User: Which surface does this minibinder cover on its target, the molybdenum cofactor biosynthesis protein MoaE from Thermoprotei?

Target: MKLIIAKIAESDEELDLNSLIEKLKGSDDRYEIGGIAVFLGTVKGLVEDGGKVLELDYESVKEAAEESLNKIAEEEKEKWGLRAVAILHRVGKLKPGQPTFLVVVAGRGRKEVFPALEEIVERVKKEVPIFKLEKREDGDYWIVGERRRVKREKK

Starting binder: MRLKVPVKFPKFSKKWRKEFEKIIRRYLKVIFGDDFNDDSKVEFKWDDDDDDDSTELEIEVEDLD

Here is the predicted structure of the unmutated complex.
């Protein structure tokens, strides 16, 4: 079985990087992993326009999101010939500084691992149906995908 | 009120659309407060994109008298 971990994380403890790396390495019976790369997303305290973020609230349908995460992980693992892939995304209410999602990619070397990591991160942001409500000092914003925002509009 | 929200969803998420609509209704209540209530009409328009195996969502929220 190829090692893939693709899940919705409901607590910070589920984003334990060291434990996750050891789990991916433990699947490498012949020591064929020559590189591991990690992306850890965190809640920023300020948006580009200077607004102050108080909280992010991530919601999704867990089963749908996990199916999407798993599809990305399987496709990217096959495409790049990776040894292991883990993709975990938080849901719930998060404060600035807390982790939002974690991607770990293990493969033979950097020529596979770095481009795979970059592509996985982009695909998670574009293809996984996770909704994001951003609470700022000046009001609440529904953030969808690539920094699109939903706010009250005049009729 | 009209709210146009282009959101991409994988097509296999089709069986979960009702659950996503529930989340969206909660977010609308947060964003619009008293202007959004149980009598507000919300229309969900799911628009499939065969080229990239995804679905876009547009919603319309009509105020009630």
């Amino acid at each position: 079985m190829k090692l893939i971990i693709a899940k919705i994380a409901e607590s910070d403890e589920e984003l334990d990087l060291n434990s996750l790396i050891e789990k991916l390495k433990g699947s490498d019976d012949r020591y064929e992993i020559g590189g591991i790369a990690v992306f850890l997303g965190t809640v920023k305290g300020l948006v580009e326009d200077g607004g102050k973020v108080l909280e992010l609230d991530y919601e999704s349908v867990k089963e749908a999101a996990e199916e999407s995460l798993n599809k990305i992980a399987e496709e990217e693992k096959e495409k790049w010939g990776l040894r292991a892939v883990a993709i975990l995304h938080r849901v719930g209410k998060l404060k600035p500084g807390q982790p939002t999602f974690l991607v770990v990619v293990a493969g033979r070397g950097r020529k596979e691992v770095f481009p795979a990591l970059e592509e996985i991160v982009e695909r998670v942001k574009k293809e996984v149906p996770i909704f994001k409500l951003e609470k700022r000092e000046d009001g609440d914003y529904w953030i969808v995908g690539e920094r699109r925002r939903v706010k009250r509009e005049k009729k | 009120m009209r709210l146009k929200v282009p959101v991409k969803f994988p097509k296999f998420s089709k069986k979960w659309r009702k659950e996503f609509e529930k989340i969206i209704r909660r977010y609308l209540k947060v964003i619009f407060g008293d202007d959004f209530n149980d009598d507000s009409k919300v229309e969900f328009k799911w628009d499939d994109d065969d080229d990239d195996d995804s679905t876009e969502l547009e919603i319309e929220v009509e105020d009630l008298d």

Expert: It covers a largely hydrophobic patch around target P129, F131, L133 and W142, bordered by charged residues such as E59, E67 and R152. The binder lays its helix across the patch, with its first strand and loops alongside. Every structure and binding outcome here is computed, and nothing is measured. Each mutant is built on and compared with the parent, the best design so far.

User: What does L3P+E19V+I24V+E62P do to the binder?

Expert: Computed binding goes down. In the parent, L3 touches target V150, E19 meets V61, and I24 rests on F131 and W142. The mutant cannot be placed reliably. Prolines may disrupt its strands, but no single cause is isolated.

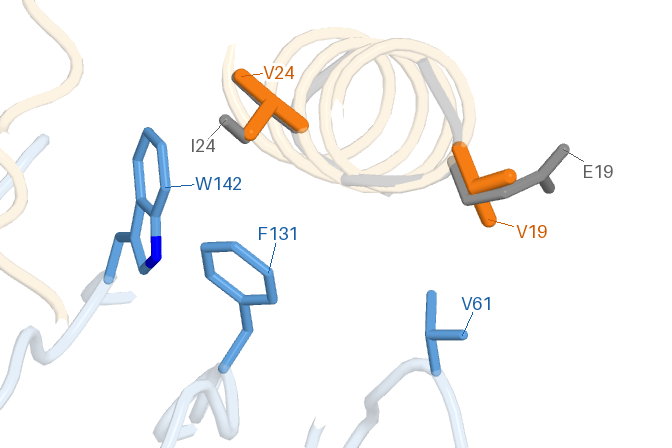
I24V and E19V are shown near target V61, F131 and W142, with old side chains gray, new ones orange and target residues blue. In every panel, a dashed line is a polar contact in that particular model; only those that persist from model to model count as bonds in the text.

User: And P6E+V7G+R26N+G33D?

Expert: Computed binding falls sharply. Binder R26 starts with a salt bridge to target E59, while V7 and G33 only graze the target and P6 has no steady contact. Without a dependable pose for the mutant, the cause stays open.

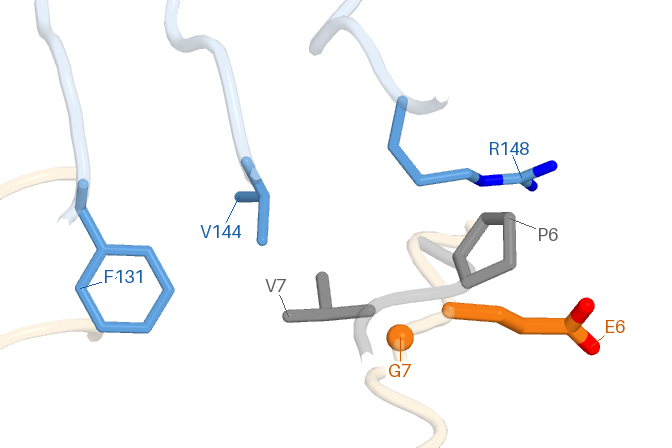
V7G and P6E appear with target F131, V144 and R148.

User: What about F12H?

Expert: Computed binding goes up, making this the parent. In a binder loop, F12 lies against target E67 and S68; histidine only brushes E67, which binder P10 now contacts. A smaller, polar ring plausibly suits this polar rim better.

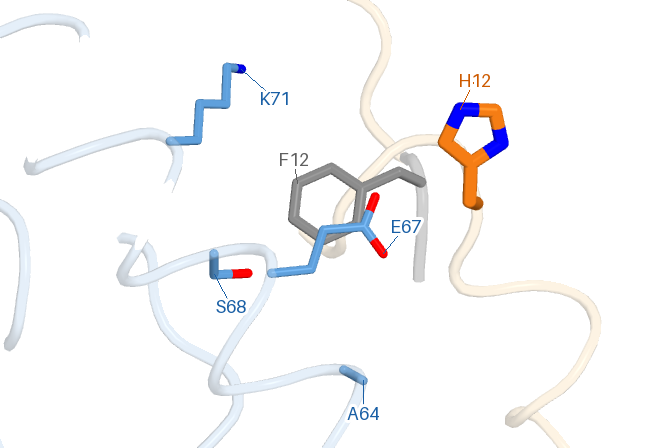
F12H is drawn beside target A64, E67, S68 and K71.

User: How does W16H+E19M+L28F+F32D fare?

Expert: It lowers computed binding. Binder positions 16, 19 and 28 keep their partners, and H16 adds a hydrogen bond to target E63. However, D32 trades packing on target V150 for a backbone hydrogen bond to R152, and binder I31 leaves L133. Lost hydrophobic cover may be responsible.

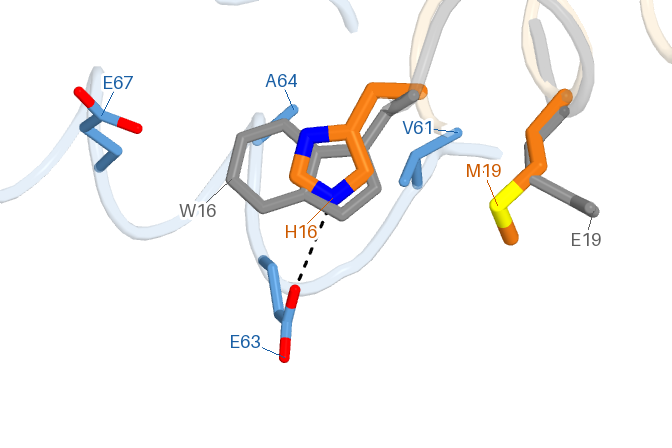
W16H and E19M appear with target V61, E63, A64 and E67.

User: And P6V+Y27F?

Expert: Computed binding rises, and both substitutions carry forward. In the binder helix, F27 loses tyrosine's hydrogen bonds to the backbone of target D57 and F131 but still nestles among E59, F131, K132, L133 and W142, so the hydroxyl seems dispensable. Binder position 6 loosens its contact with target V144, while neighbouring V5 gains W142, V144 and V150. Either substitution could drive the gain.

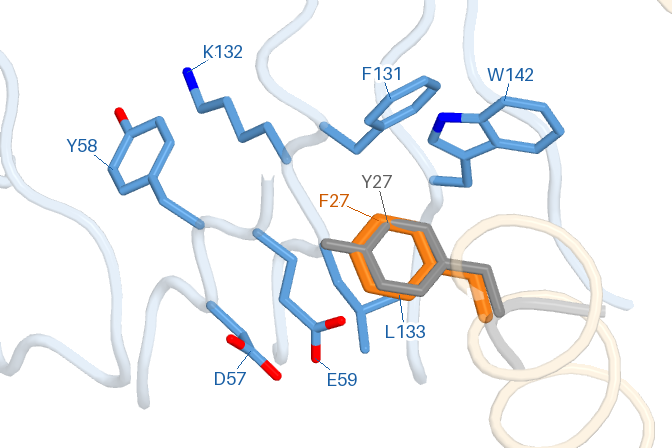
Y27F is shown among target D57, E59, F131, K132, L133 and W142.

User: What happens with I23V+R26L?

Expert: There is a large drop in computed binding. In the parent helix, I23 sits against target E59, S60 and F131, and R26 pairs with E59. Trimming one and removing the other's charge may weaken that edge, though the mutant's pose is too uncertain to tell.

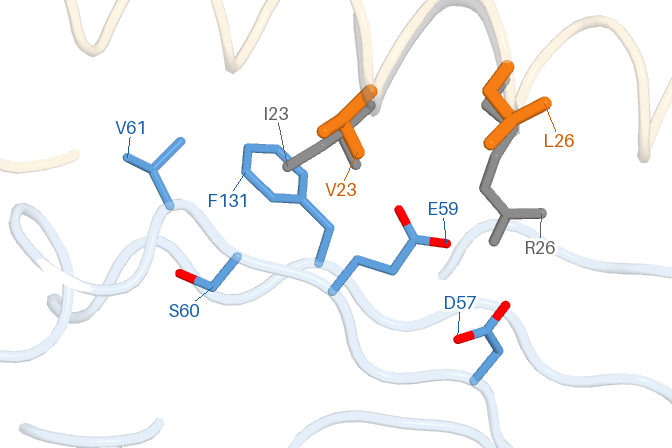
I23V and R26L are laid onto the parent's pose near target E59, S60 and F131.

User: What about I31V+D53K?

Expert: Computed binding goes up, so this becomes the parent. The smaller V31 keeps target D140, W142 and K151, gains Y141, and leaves L133 and R152. Binder loop position 53 loses its salt bridge to target K71. Meanwhile, the binder's V6 backbone bonds to target R148, V7 reaches V144, and I59 meets W142. This reseating may outweigh the losses, but neither substitution is tested alone.

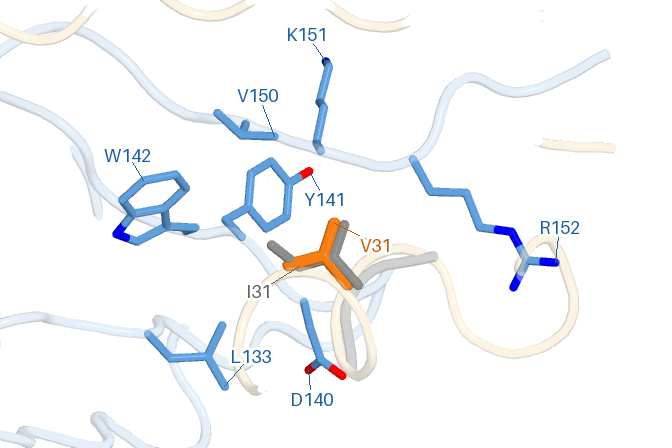
I31V appears with target L133, D140, Y141, W142, K151 and R152.

User: And V31N+F32D?

Expert: Computed binding declines. These binder helix residues cover target D140 to W142 and V150 to R152 in the parent, and neither polar replacement holds a steady contact. That area probably prefers nonpolar partners, since even lysine and arginine have long hydrocarbon stems.

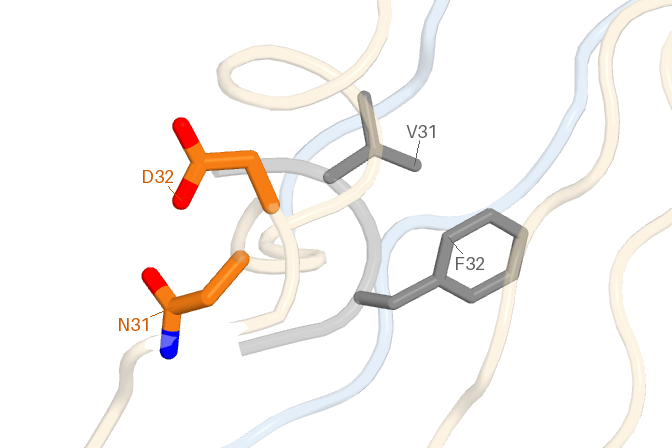
V31N and F32D are shown with the old binder laid onto the new pose.

User: How about F27L+V31F?

Expert: Computed binding goes down steeply. Of the pocket around binder F27, leucine retains only target F131. F31 spreads onto target L133 and R152, but the binder's V6 bond to R148 disappears. The added bulk apparently cannot make up for an underfilled pocket, and may itself interfere.

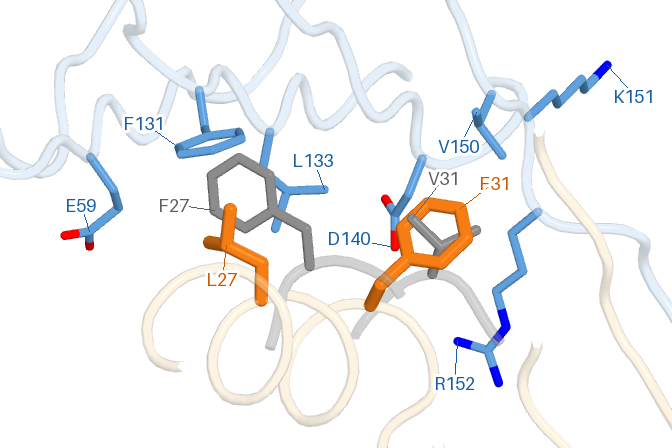
V31F and F27L appear with target E59, F131, L133, D140 and R152.

User: What does V6F+F9A+F27W+I59V do?

Expert: It sends computed binding far down, with no reliable pose. In the parent, V6 bonds to target R148, F9 covers P129 and F131, and both F27 and I59 touch W142. Alanine might leave a gap and tryptophan might crowd the pocket, but their effects cannot be separated.

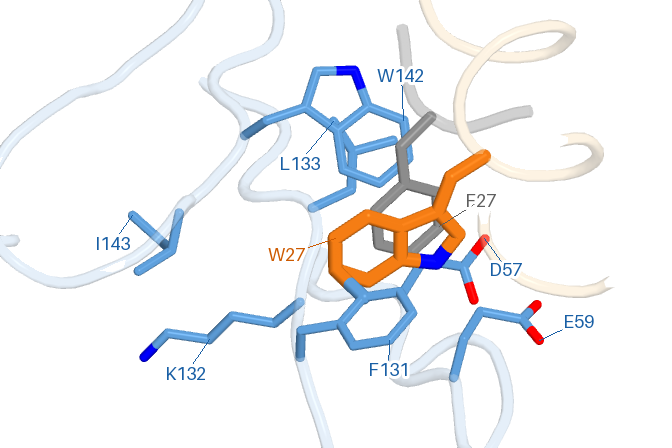
F27W is drawn among target E59, F131, K132, L133 and W142.

User: And V7K+W16Y+E19Q+D50V?

Expert: Computed binding increases, and the whole set joins the parent. Binder K7 keeps target V144, adds a hydrogen bond to its backbone and reaches F131. Y16 retains target V61, E63 and A64 while adding a hydrogen bond to E67. Q19 still touches target V61, and position 50 stays out of steady contact. The new bonds, or less negative charge near an acidic rim, may help; the credit belongs to the set.

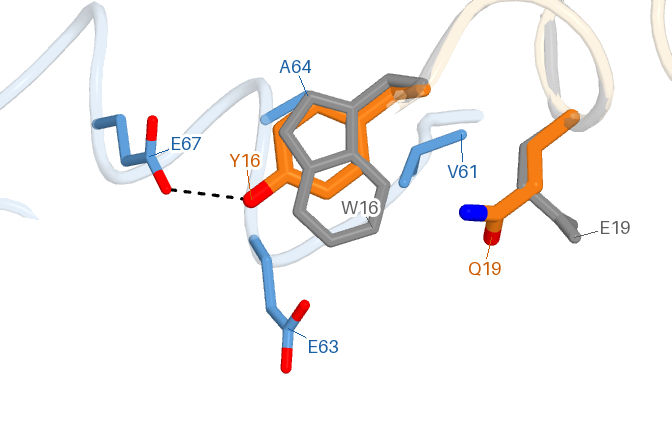
W16Y and E19Q appear beside target V61, E63, A64 and E67.

User: What about F9L?

Expert: Computed binding is about level, so the parent stays. Leucine covers target P129 and F131 as phenylalanine does, suggesting that this strand position does not need a ring.

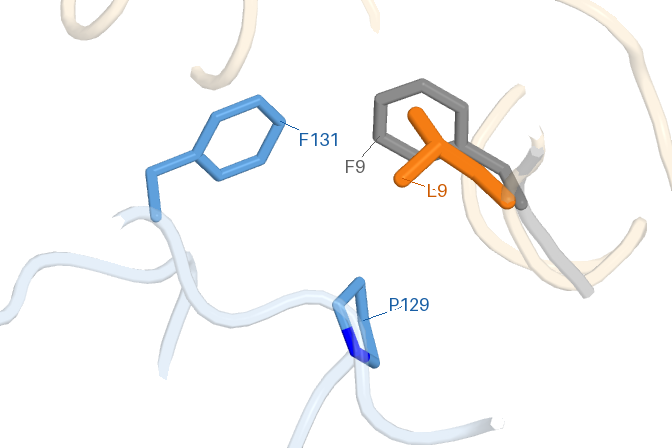
F9L is shown with target P129 and F131.

User: And F32N?

Expert: Computed binding plunges. Binder F32 lies across target V150, K151 and R152, whereas asparagine keeps only K151. The binder's first strand also loses its hold on V150 and R148. This lone substitution suggests that the large hydrophobic ring helps seat both helix and strand.

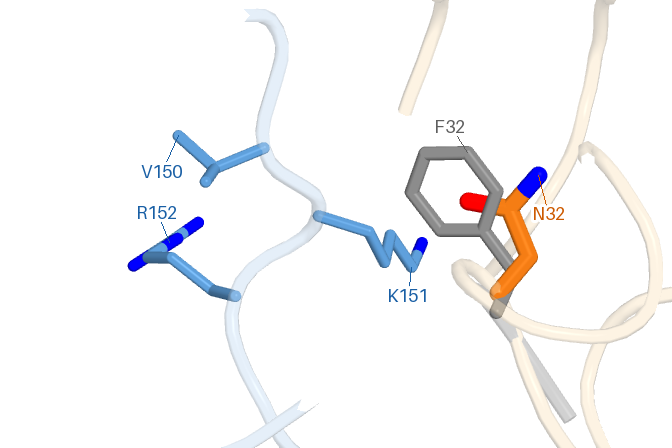
F32N appears with target V150, K151 and R152.

User: How does F9L+E58T compare?

Expert: Computed binding hardly moves, and the parent is kept. L9 again covers target P129 and F131, while binder position 58, in the third strand, has no lasting target contact either way.

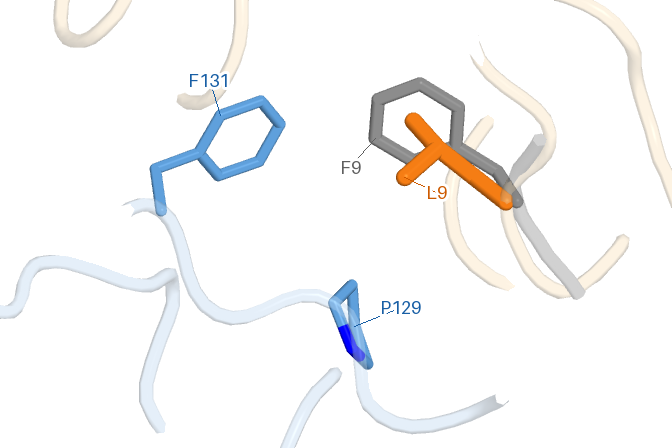
F9L is drawn next to target P129 and F131.

User: What about R26K+V31Y?

Expert: Computed binding goes down a long way. K26 preserves the salt bridge to target E59. Y31 hydrogen-bonds to the backbone of target K151 but abandons Y141 and W142, and the binder's first strand loses its bonds to R148 and V144. Excess bulk at 31 is the likelier cause, though it is not isolated.

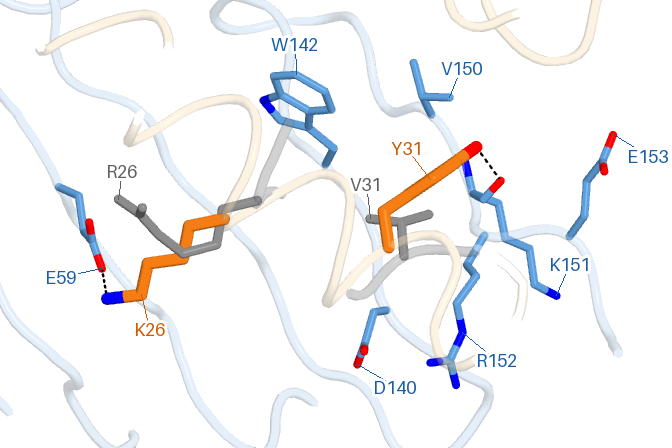
V31Y and R26K appear with target E59, W142, V150, K151 and R152.

User: And V5N?

Expert: Computed binding drops. From the binder's first strand, V5 contacts target W142, V144 and V150; N5 makes only a backbone hydrogen bond to R148. Neighbouring contacts shift too, as if the strand slips without its hydrophobic anchor.

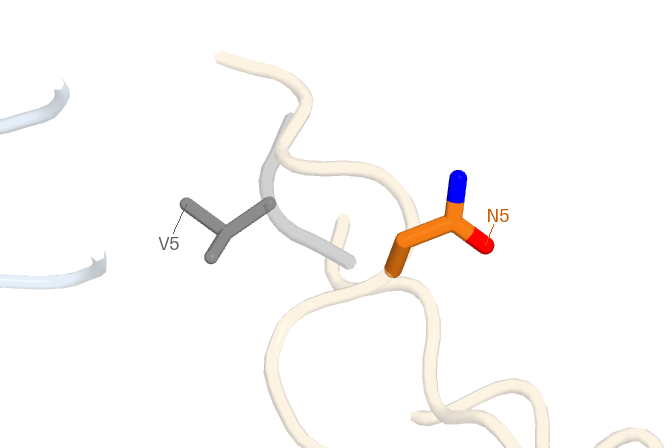
V5N is shown with the old binder laid onto the new pose.

User: What does K14A do?

Expert: It leaves computed binding essentially unchanged and is not carried forward. Neither side chain at this binder loop position steadily touches the target.

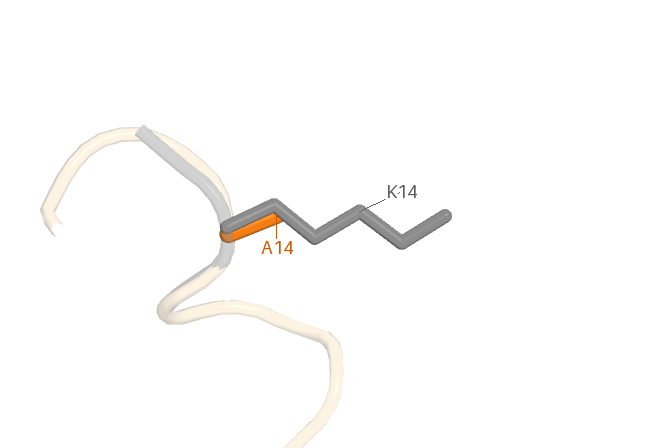
K14A is shown in close-up.

User: How about V6Q+R26H?

Expert: Computed binding holds steady, and the parent remains. Q6 keeps the bond to target R148, which uses the binder's backbone. H26 only skims target E59, so the salt bridge appears dispensable here.

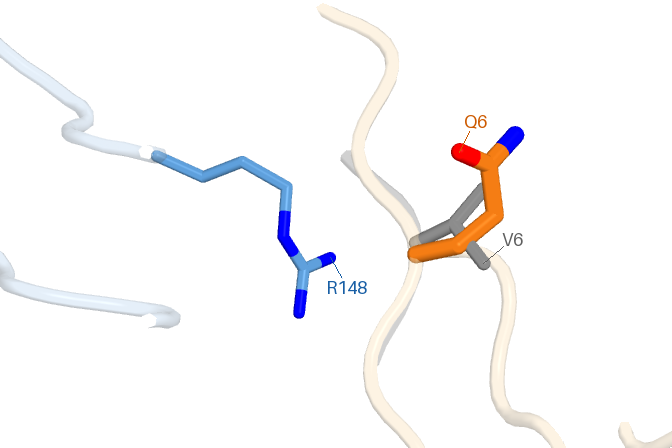
V6Q appears beside target R148.

User: And L28Q+F32Y?

Expert: Computed binding falls heavily. Binder L28 rests on target W142, which glutamine scarcely reaches. Y32 keeps target V150 and R152, adding a backbone bond to the latter, but loses K151, and the binder's first strand loosens. Added polarity probably suits this patch poorly, though either substitution could be responsible.

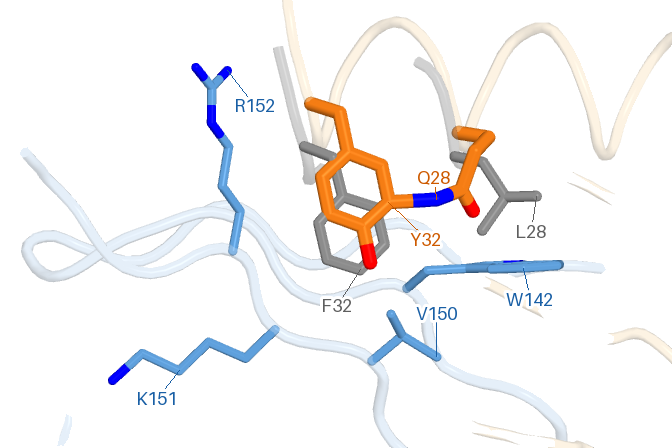
F32Y and L28Q appear with target W142, V150, K151 and R152.

User: Which design is best overall?

Expert: The one carrying P6V+V7K+F12H+W16Y+E19Q+Y27F+I31V+D50V+D53K. Its computed binding is far above the starting binder's, and its interface is confidently predicted.

Final binder: MRLKVVKKFPKHSKKYRKQFEKIIRRFLKVVFGDDFNDDSKVEFKWDDDVDDKSTELEIEVEDLD

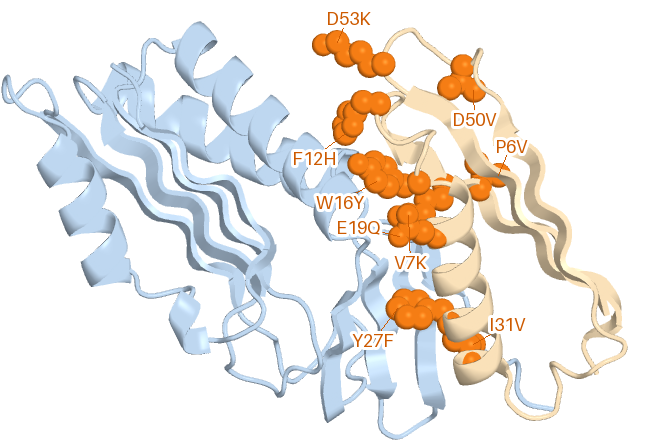
The whole final complex shows the target in pale blue and the binder in pale orange, with side chains that differ from the start as orange spheres.

User: What does this target want from a binder?

Expert: The predictions favor a hydrophobic helix face, with binder F20, I23, I24, F27 and L28 over the area around target F131 and W142. They favor phenylalanine at 27 and 32, a compact nonpolar residue at 31, and a hydrophobic anchor at 5, on a strand hydrogen-bonded to target R148 and V144. Binder position 9 accepts leucine or phenylalanine, and the rim near target E67 appears to suit polar rings such as H12 and Y16.

The clearest things to avoid are small polar residues at binder positions 5 and 32, where single substitutions lower computed binding. With less certainty, because the substitutions come in groups, the predictions also disfavor leucine or tryptophan at 27, a polar residue at 28, bulky or polar residues at 31, and new prolines in the strands.